# Mutations of a minibinder against a Hyphomicrobiales thioredoxin-like fold protein

The binder covered a surface of helices, loops and an exposed strand, where aromatic and aliphatic side chains lay among several arginines. This surface belonged to the target, a thioredoxin-like fold domain-containing protein from Hyphomicrobiales, whose sequence here may represent a single domain. All structures and outcomes were predicted by computation, and none was measured.

Target sequence: MYHIMSRKMLKSTLIGAILFGAVQLMAAASHAAELVMFERDGCVWCARWDRDVGPIYPKTDEAKLLPLRRINIDHAKDPGLGLSSPVRFTPTFVVIDQGREVGRITGYINDDAFWGLLGALAAKVTPPPRRGHT

Starting binder, 88 residues: DDEDDSEEEMIEIVMAVFLILTYMYHEAGGKSKKLKKAIKLAREYLKEKEGFDWEEQMKEKPSEEQYKYLMKSKKVRKMLKKYEKLAQ

The two are predicted to dock like this:
Amino acid sequence: MYHIMSRKMLKSTLIGAILFGAVQLMAAASHAAELVMFERDGCVWCARWDRDVGPIYPKTDEAKLLPLRRINIDHAKDPGLGLSSPVRFTPTFVVIDQGREVGRITGYINDDAFWGLLGALAAKVTPPPRRGHT
Amino acid sequence: DDEDDSEEEMIEIVMAVFLILTYMYHEAGGKSKKLKKAIKLAREYLKEKEGFDWEEQMKEKPSEEQYKYLMKSKKVRKMLKKYEKLAQ
């Protein structure tokens, strides 16, 4: 008389379904970091950034890690970006990672200063080799 | 000698000084009359040279990381000392 087949088959099927569902959650890590440039109408130093950096930014390794997003604060007052504080100075560049501000660059001085400051912020987005968060 | 580069470099240095002074002003609790005067002098220079009034921008504190980066420049530190002296 076969007593053993119902208990084995049902439990194996339920365990398999639970494990399959858990694996699907691992595919949701799609939040690329971004660089948000806050600008406004008539911003002289925003125009200087557009002249010095804007044409080359998309071609850089920095842009691959931190795709550029522009927000004009005269036209969009609630960005919903998890900023640490309101942006009142343009241009201001905010690095967002996983829906929160990692850091910001207030103002634009020249391209050398921009790249130096961005490099420091980008290092905070790149996973560290051992210790994690700094 | 390239005078256009020299004037553009001076504007950039004074912008760095403005940001540093703004950081220091907020670190001091927004109460230092000396720092506020130094900020005003830097702001007036920038308004004259670029035609933009930076008054509302002094309300945003630059990050400590940005402050430390800007302080690495010897030219910026020298100009900072000049503005602090003028504000006395």

In the starting model, binder helix 1 lay across target W45, F89, I109 and N110. Helix 3 and the following loop also met target F89, while helix 4 reached target T106 on the strand and the helix bearing L117. Each trial was compared with the baseline, the best design up to that point.

## 1. A16Y

Introduced into the binder, A16Y severely compromised predicted affinity. A16, in helix 1, had only grazed target I109, and with tyrosine the binder could not be placed reliably. The ring probably needed more room than the site offered.

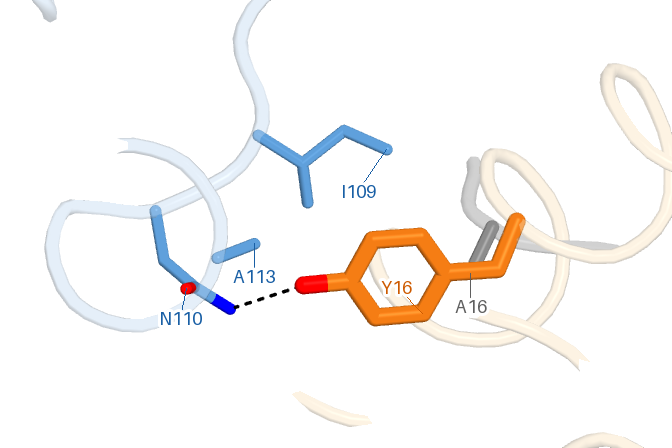
Binder A16Y near target I109, N110 and A113, with the old side chain in gray, the new one in orange and target residues in blue. Each close-up shows one of several predicted models, with close polar atoms joined by dashes; the text follows the consensus of the predictions, so the two can differ.

## 2. Q66L

Q66L in the binder was expected to lower affinity sharply. Q66, in helix 4, had hydrogen-bonded to the backbone of target T106 and rested against T106 and L117. The mutant gave no dependable model of the complex, plausibly because a leucine side chain cannot make that bond.

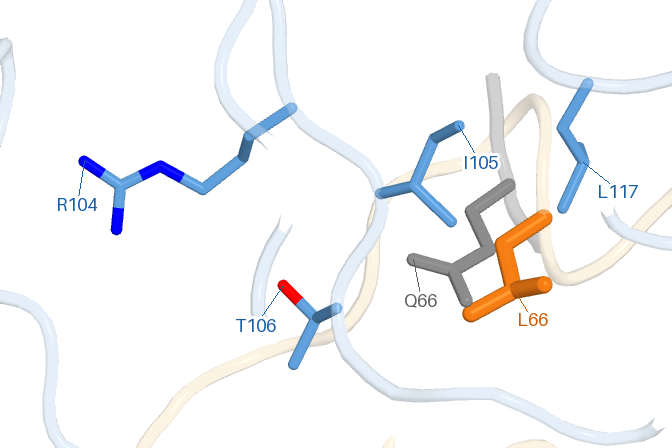
Binder Q66L beside target R104, I105, T106 and L117.

## 3. I11A

The binder with I11A was predicted to be a much stronger hit and became the baseline. Both residues at this helix 1 position touched target W45. Elsewhere, binder A16, L19 and K59 gained contacts with target I109, T106 and R88, respectively, while binder W54 left W45 and F89. The benefit may therefore have come from a reseating of the interface.

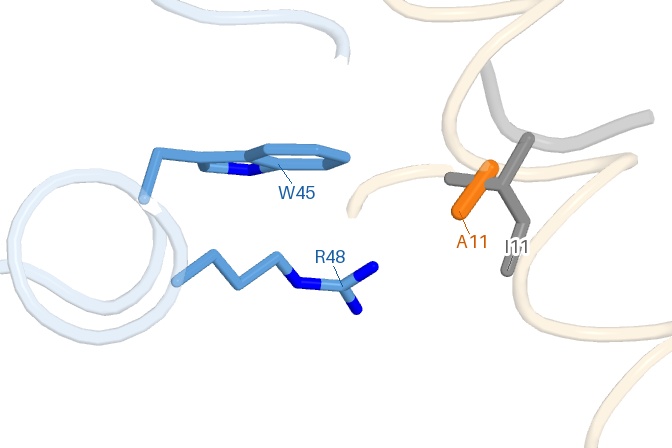
Binder I11A beside target W45 and R48.

## 4. Q66T

Upon Q66T, the complex was predicted to form more readily, and the mutation was carried forward with I11A. Threonine gave up target L117 but kept the hydrogen bond to the T106 backbone, and binder S63 gained one to the backbone of target R104. Together with Q66L, this suggested that a polar partner for the strand mattered more here than hydrophobic bulk.

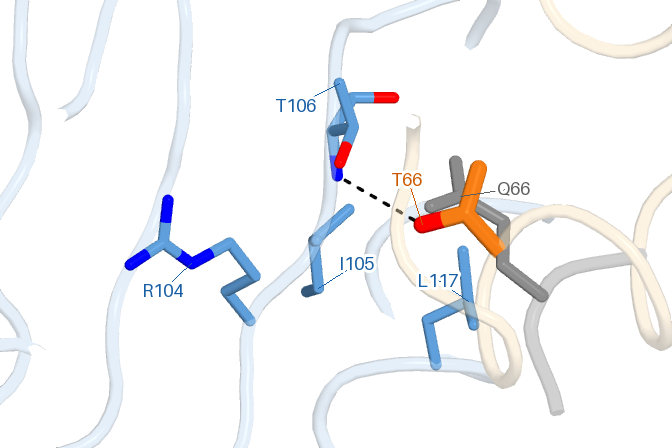
Binder Q66T beside target R104, I105, T106 and L117.

## 5. M15W

Placed in binder helix 1, M15W gave a far poorer predicted affinity. Tryptophan retained methionine's contacts with target W45 and I109, reached F89 and hydrogen-bonded to the Y108 backbone. These additions did not explain the decline, although a rigid indole may have fitted less well than a flexible chain.

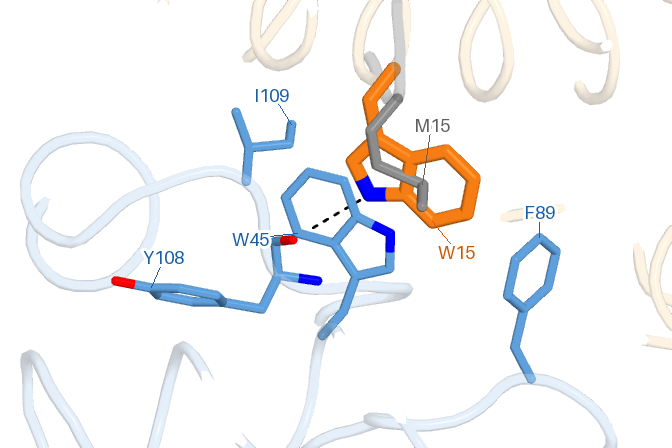
Binder M15W among target W45, F89, Y108 and I109.

## 6. L19I

L19I in the binder was expected to leave affinity intact and was not adopted. This helix 1 residue stayed against target F89 but lost T106, suggesting that either aliphatic isomer covered the phenyl ring adequately.

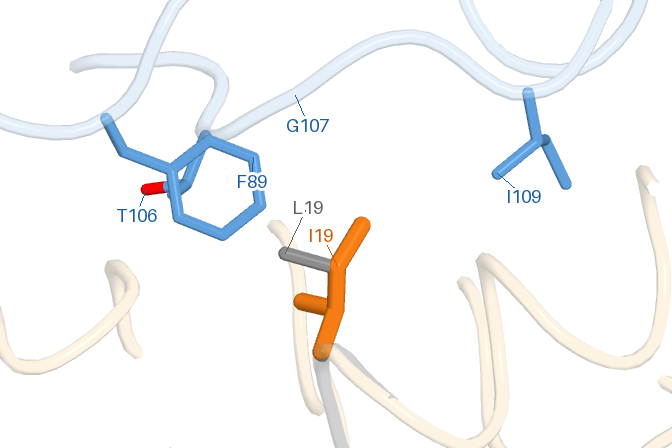
Binder L19I near target F89, T106 and I109.

## 7. K59Y

The binder with K59Y was modelled as a hit comparable to the baseline, which was retained. K59, in helix 3, had brushed target R88, whereas tyrosine found no lasting partner. Binder E60 gained contact with target F89, and the salt bridges from binder E56 to target R88 and from E60 to target R104 disappeared without evident cost.

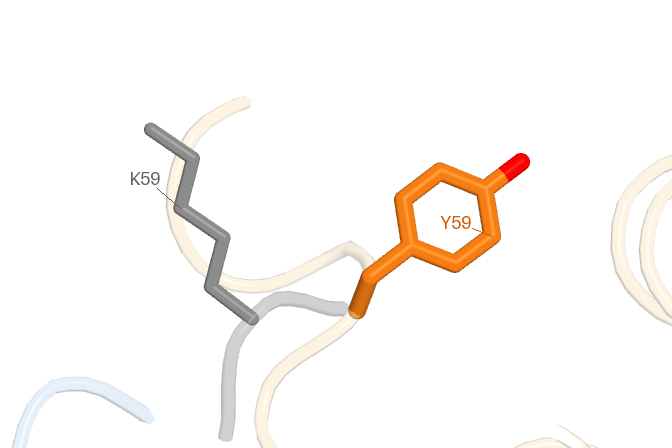
Binder K59Y, with the old binder laid onto the new pose and no target residue close enough to draw.

## 8. P62Q/L70I

Upon P62Q/L70I, the complex was predicted to form far less readily. Binder P62 had rested on target T106 from the loop before helix 4, but glutamine scarcely reached it. Position 70, in helix 4, still met target I109. Among other shifts, binder T66 lost its packing against T106 and met L117. Removing proline may have loosened the loop, but neither mutation was tested alone.

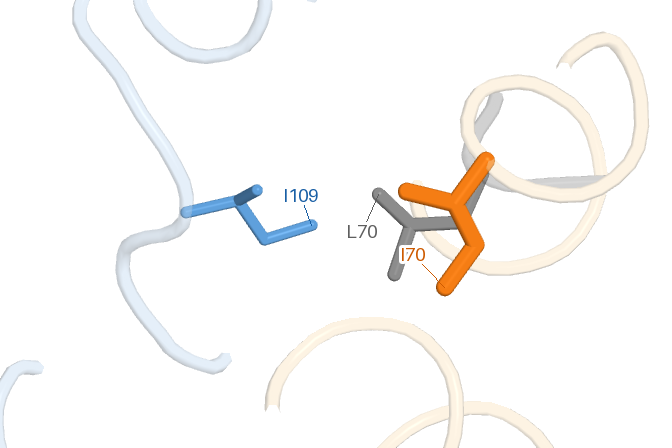
Binder L70I beside target I109.

## 9. E12Y

Introduced into binder helix 1, E12Y greatly reduced computed affinity. Both residues contacted target W45, I109 and N110, but tyrosine hydrogen-bonded to R51 in place of N110. The lost bond, the added bulk or the removal of negative charge near the target's arginines could have been responsible.

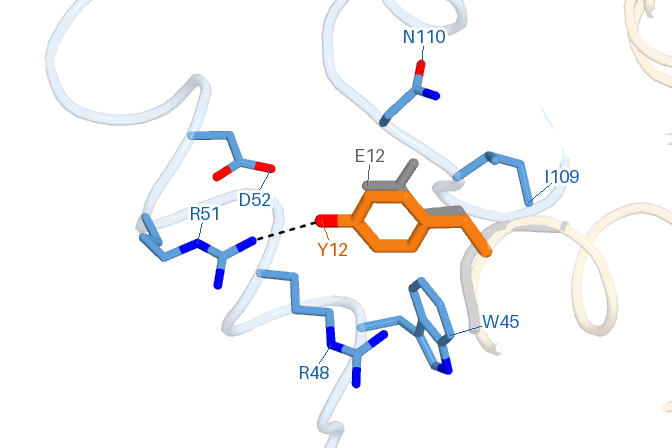
Binder E12Y among target W45, R51, I109 and N110.

## 10. S63K

S63K in the binder was expected to weaken binding substantially. This loop serine had hydrogen-bonded to the backbone of target R104 and, through its own backbone, to T106. Lysine still touched R104 but made neither bond, and binder P62 lost T106. A long cationic chain beside an arginine probably disturbed the loop's fit along the strand.

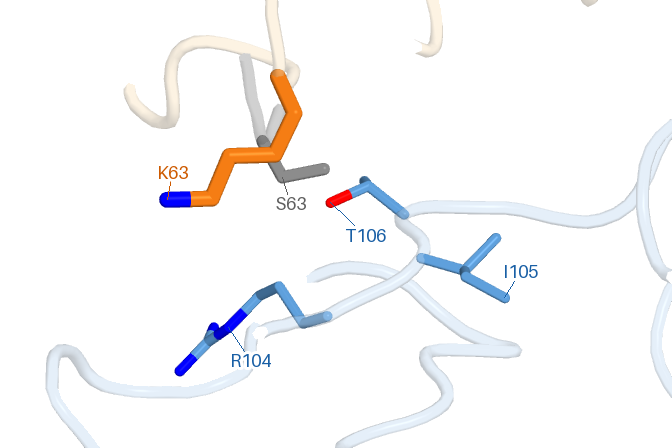
Binder S63K beside target R104, I105 and T106.

## 11. A11V

The binder with A11V was predicted to match the baseline, so alanine stayed. Valine likewise lay against target W45. Binder L19 lost target T106, and binder E56 and E60 lost their salt bridges, again suggesting that these contacts were dispensable.

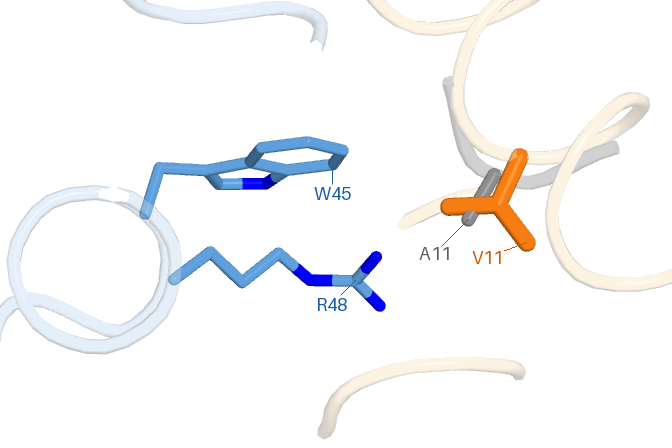
Binder A11V beside target W45 and R48.

## 12. E56D/K59D

Upon E56D/K59D, the modelled complex formed about as readily, and the baseline stood. In binder helix 3, E56 had made a salt bridge with target R88 and K59 had skimmed it. Neither aspartate engaged the target consistently, so extra negative charge here brought no apparent advantage.

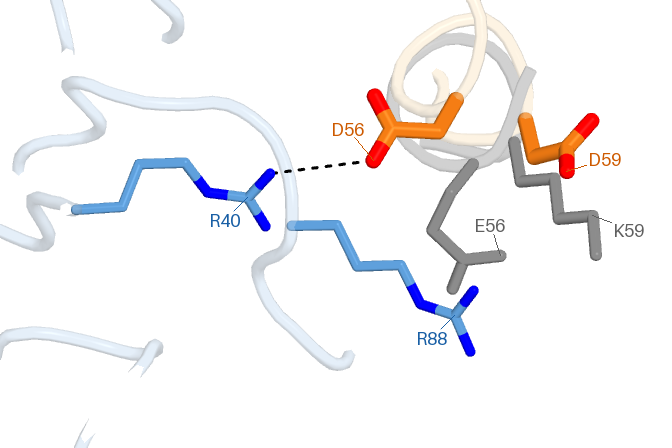
Binder E56D/K59D near target R40 and R88.

## 13. E65M

Placed in binder helix 4, E65M conserved predicted affinity and was not kept. Methionine maintained contact with target L121 and exchanged a salt bridge with K124 for contact with L117. The hydrophobic gain may have offset the electrostatic loss.

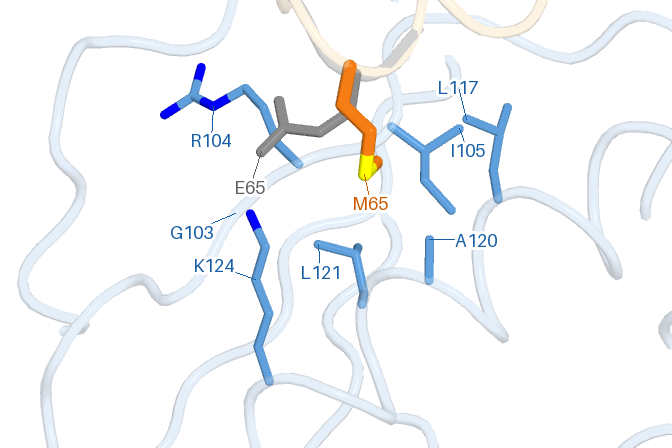
Binder E65M near target L117, L121 and K124.

## 14. E8A

E8A in the binder was expected to leave affinity essentially unchanged, and glutamate remained. Alanine removed the salt bridge from helix 1 to target R51 and made no persistent contact of its own. Such bridges often contribute little when water competes for the charges, as may have happened here.

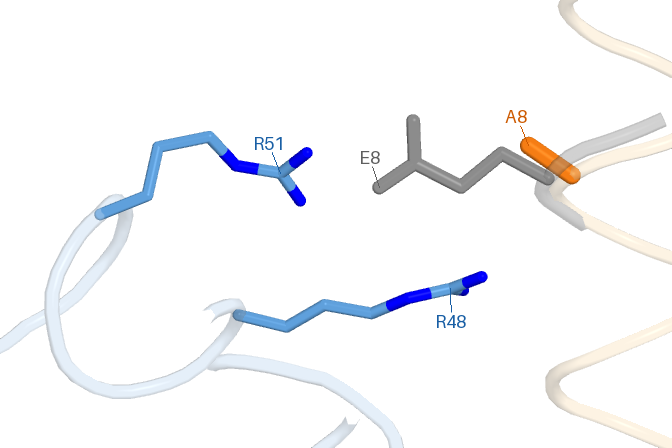
Binder E8A near target R48 and R51.

## 15. E56W

The binder with E56W was computed to be a similar hit to the baseline and did not replace it. Tryptophan lay against target R88, with which glutamate had formed a salt bridge. An aromatic ring can suit arginine, but the tolerance of aspartate in trial 12 suggested that little depended on this contact.

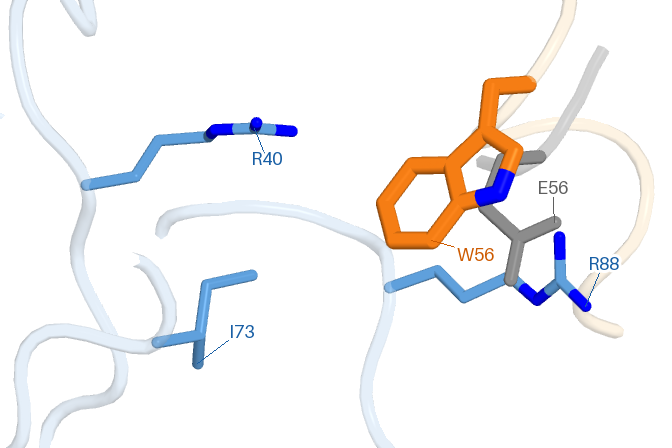
Binder E56W near target R40, I73 and R88.

## 16. R43G/E50M

Upon R43G/E50M, the complex was predicted to form more readily, and both mutations entered the baseline. Binder position 43, in helix 2, had no stable target partner before or after. Loop residue E50 had none either, but methionine settled against target V44, W45 and R48. Binder F52, E8 and M15 also gained contacts with target W45, R48 and F89, respectively. Hydrophobic coverage of this target helix was a plausible cause, although the two mutations were not separated.

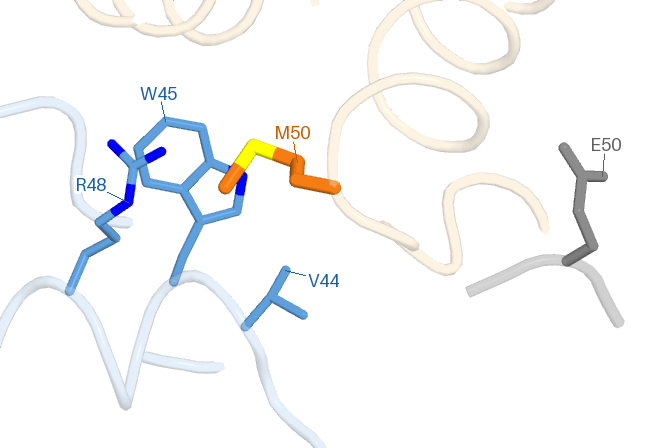
Binder E50M beside target V44, W45 and R48, with the old binder laid onto the new pose.

## 17. A11M

Introduced into the binder, A11M preserved modelled affinity and was not adopted. Alanine now touched target W45 only lightly, and methionine made similarly glancing contact with W45 and R48, while binder E8 lost its packing against R48. Since both valine and methionine were tolerated, albeit in later baselines, size alone did not explain alanine's advantage over isoleucine.

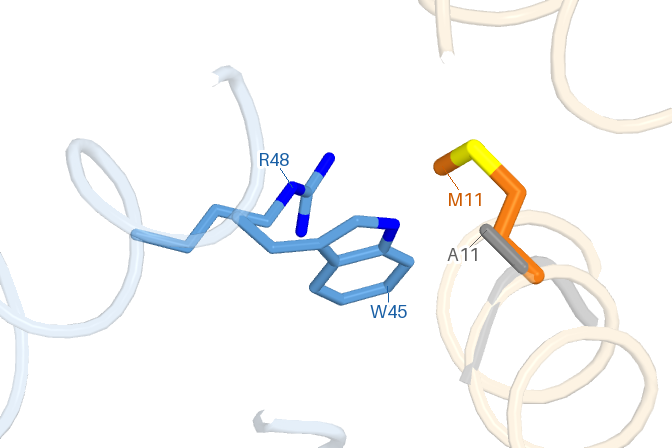
Binder A11M beside target W45 and R48.

## 18. E56Q

E56Q in the binder was expected to leave affinity intact, and the baseline was unchanged. Glutamate and glutamine each made only marginal contact with target R40, consistent with a peripheral position where charge mattered little.

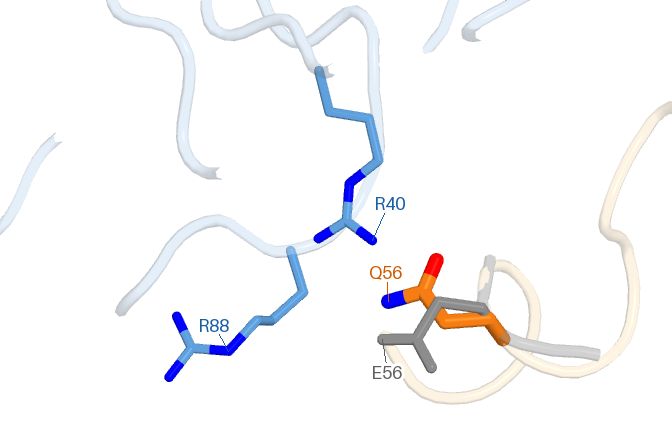
Binder E56Q near target R40 and R88.

## The best design and the target's preferences

The best design carried I11A/R43G/E50M/Q66T. It was predicted to bind far better than the starting binder, and its interface was modelled with confidence.

Final binder: DDEDDSEEEMAEIVMAVFLILTYMYHEAGGKSKKLKKAIKLAGEYLKEKMGFDWEEQMKEKPSEETYKYLMKSKKVRKMLKKYEKLAQ

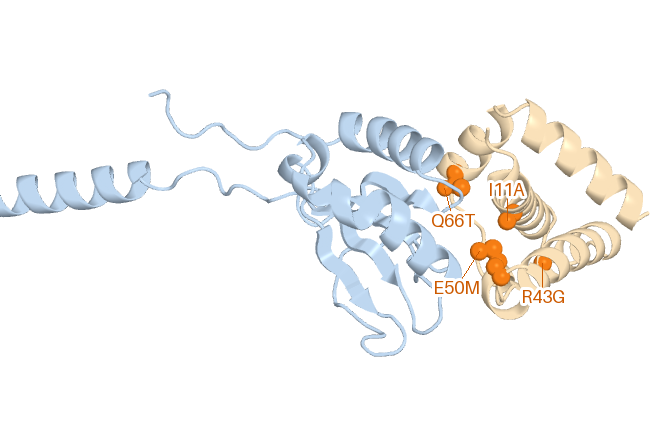
The final complex, with the target in pale blue, the binder in pale orange and side chains that differ from the start as orange spheres.

The predictions favored moderately sized hydrophobic side chains over target W45, F89 and I109: methionine at binder position 15, alanine at 16, and leucine or isoleucine at 19. Nearby, they favored glutamate at 12, bonded to target N110, and alanine over isoleucine at 11, with valine and methionine also tolerated. Methionine at 50, tested only alongside R43G, extended coverage to target V44. Binder F18, Q57 and E60 around target F89, and Y69 against the L117 helix, also formed part of the interface but were never varied.

Along target R104 to T106, the predictions favored small hydrogen-bonding residues, serine at binder position 63 and threonine at 66, with P62 and L70 left in place. Charged binder positions 8, 56, 59 and 65 accepted the substitutions tried without clear gain or loss. The changes to avoid, by these predictions, were large aromatics at 12, 15 or 16, lysine at 63, leucine at 66 and the P62Q/L70I pair.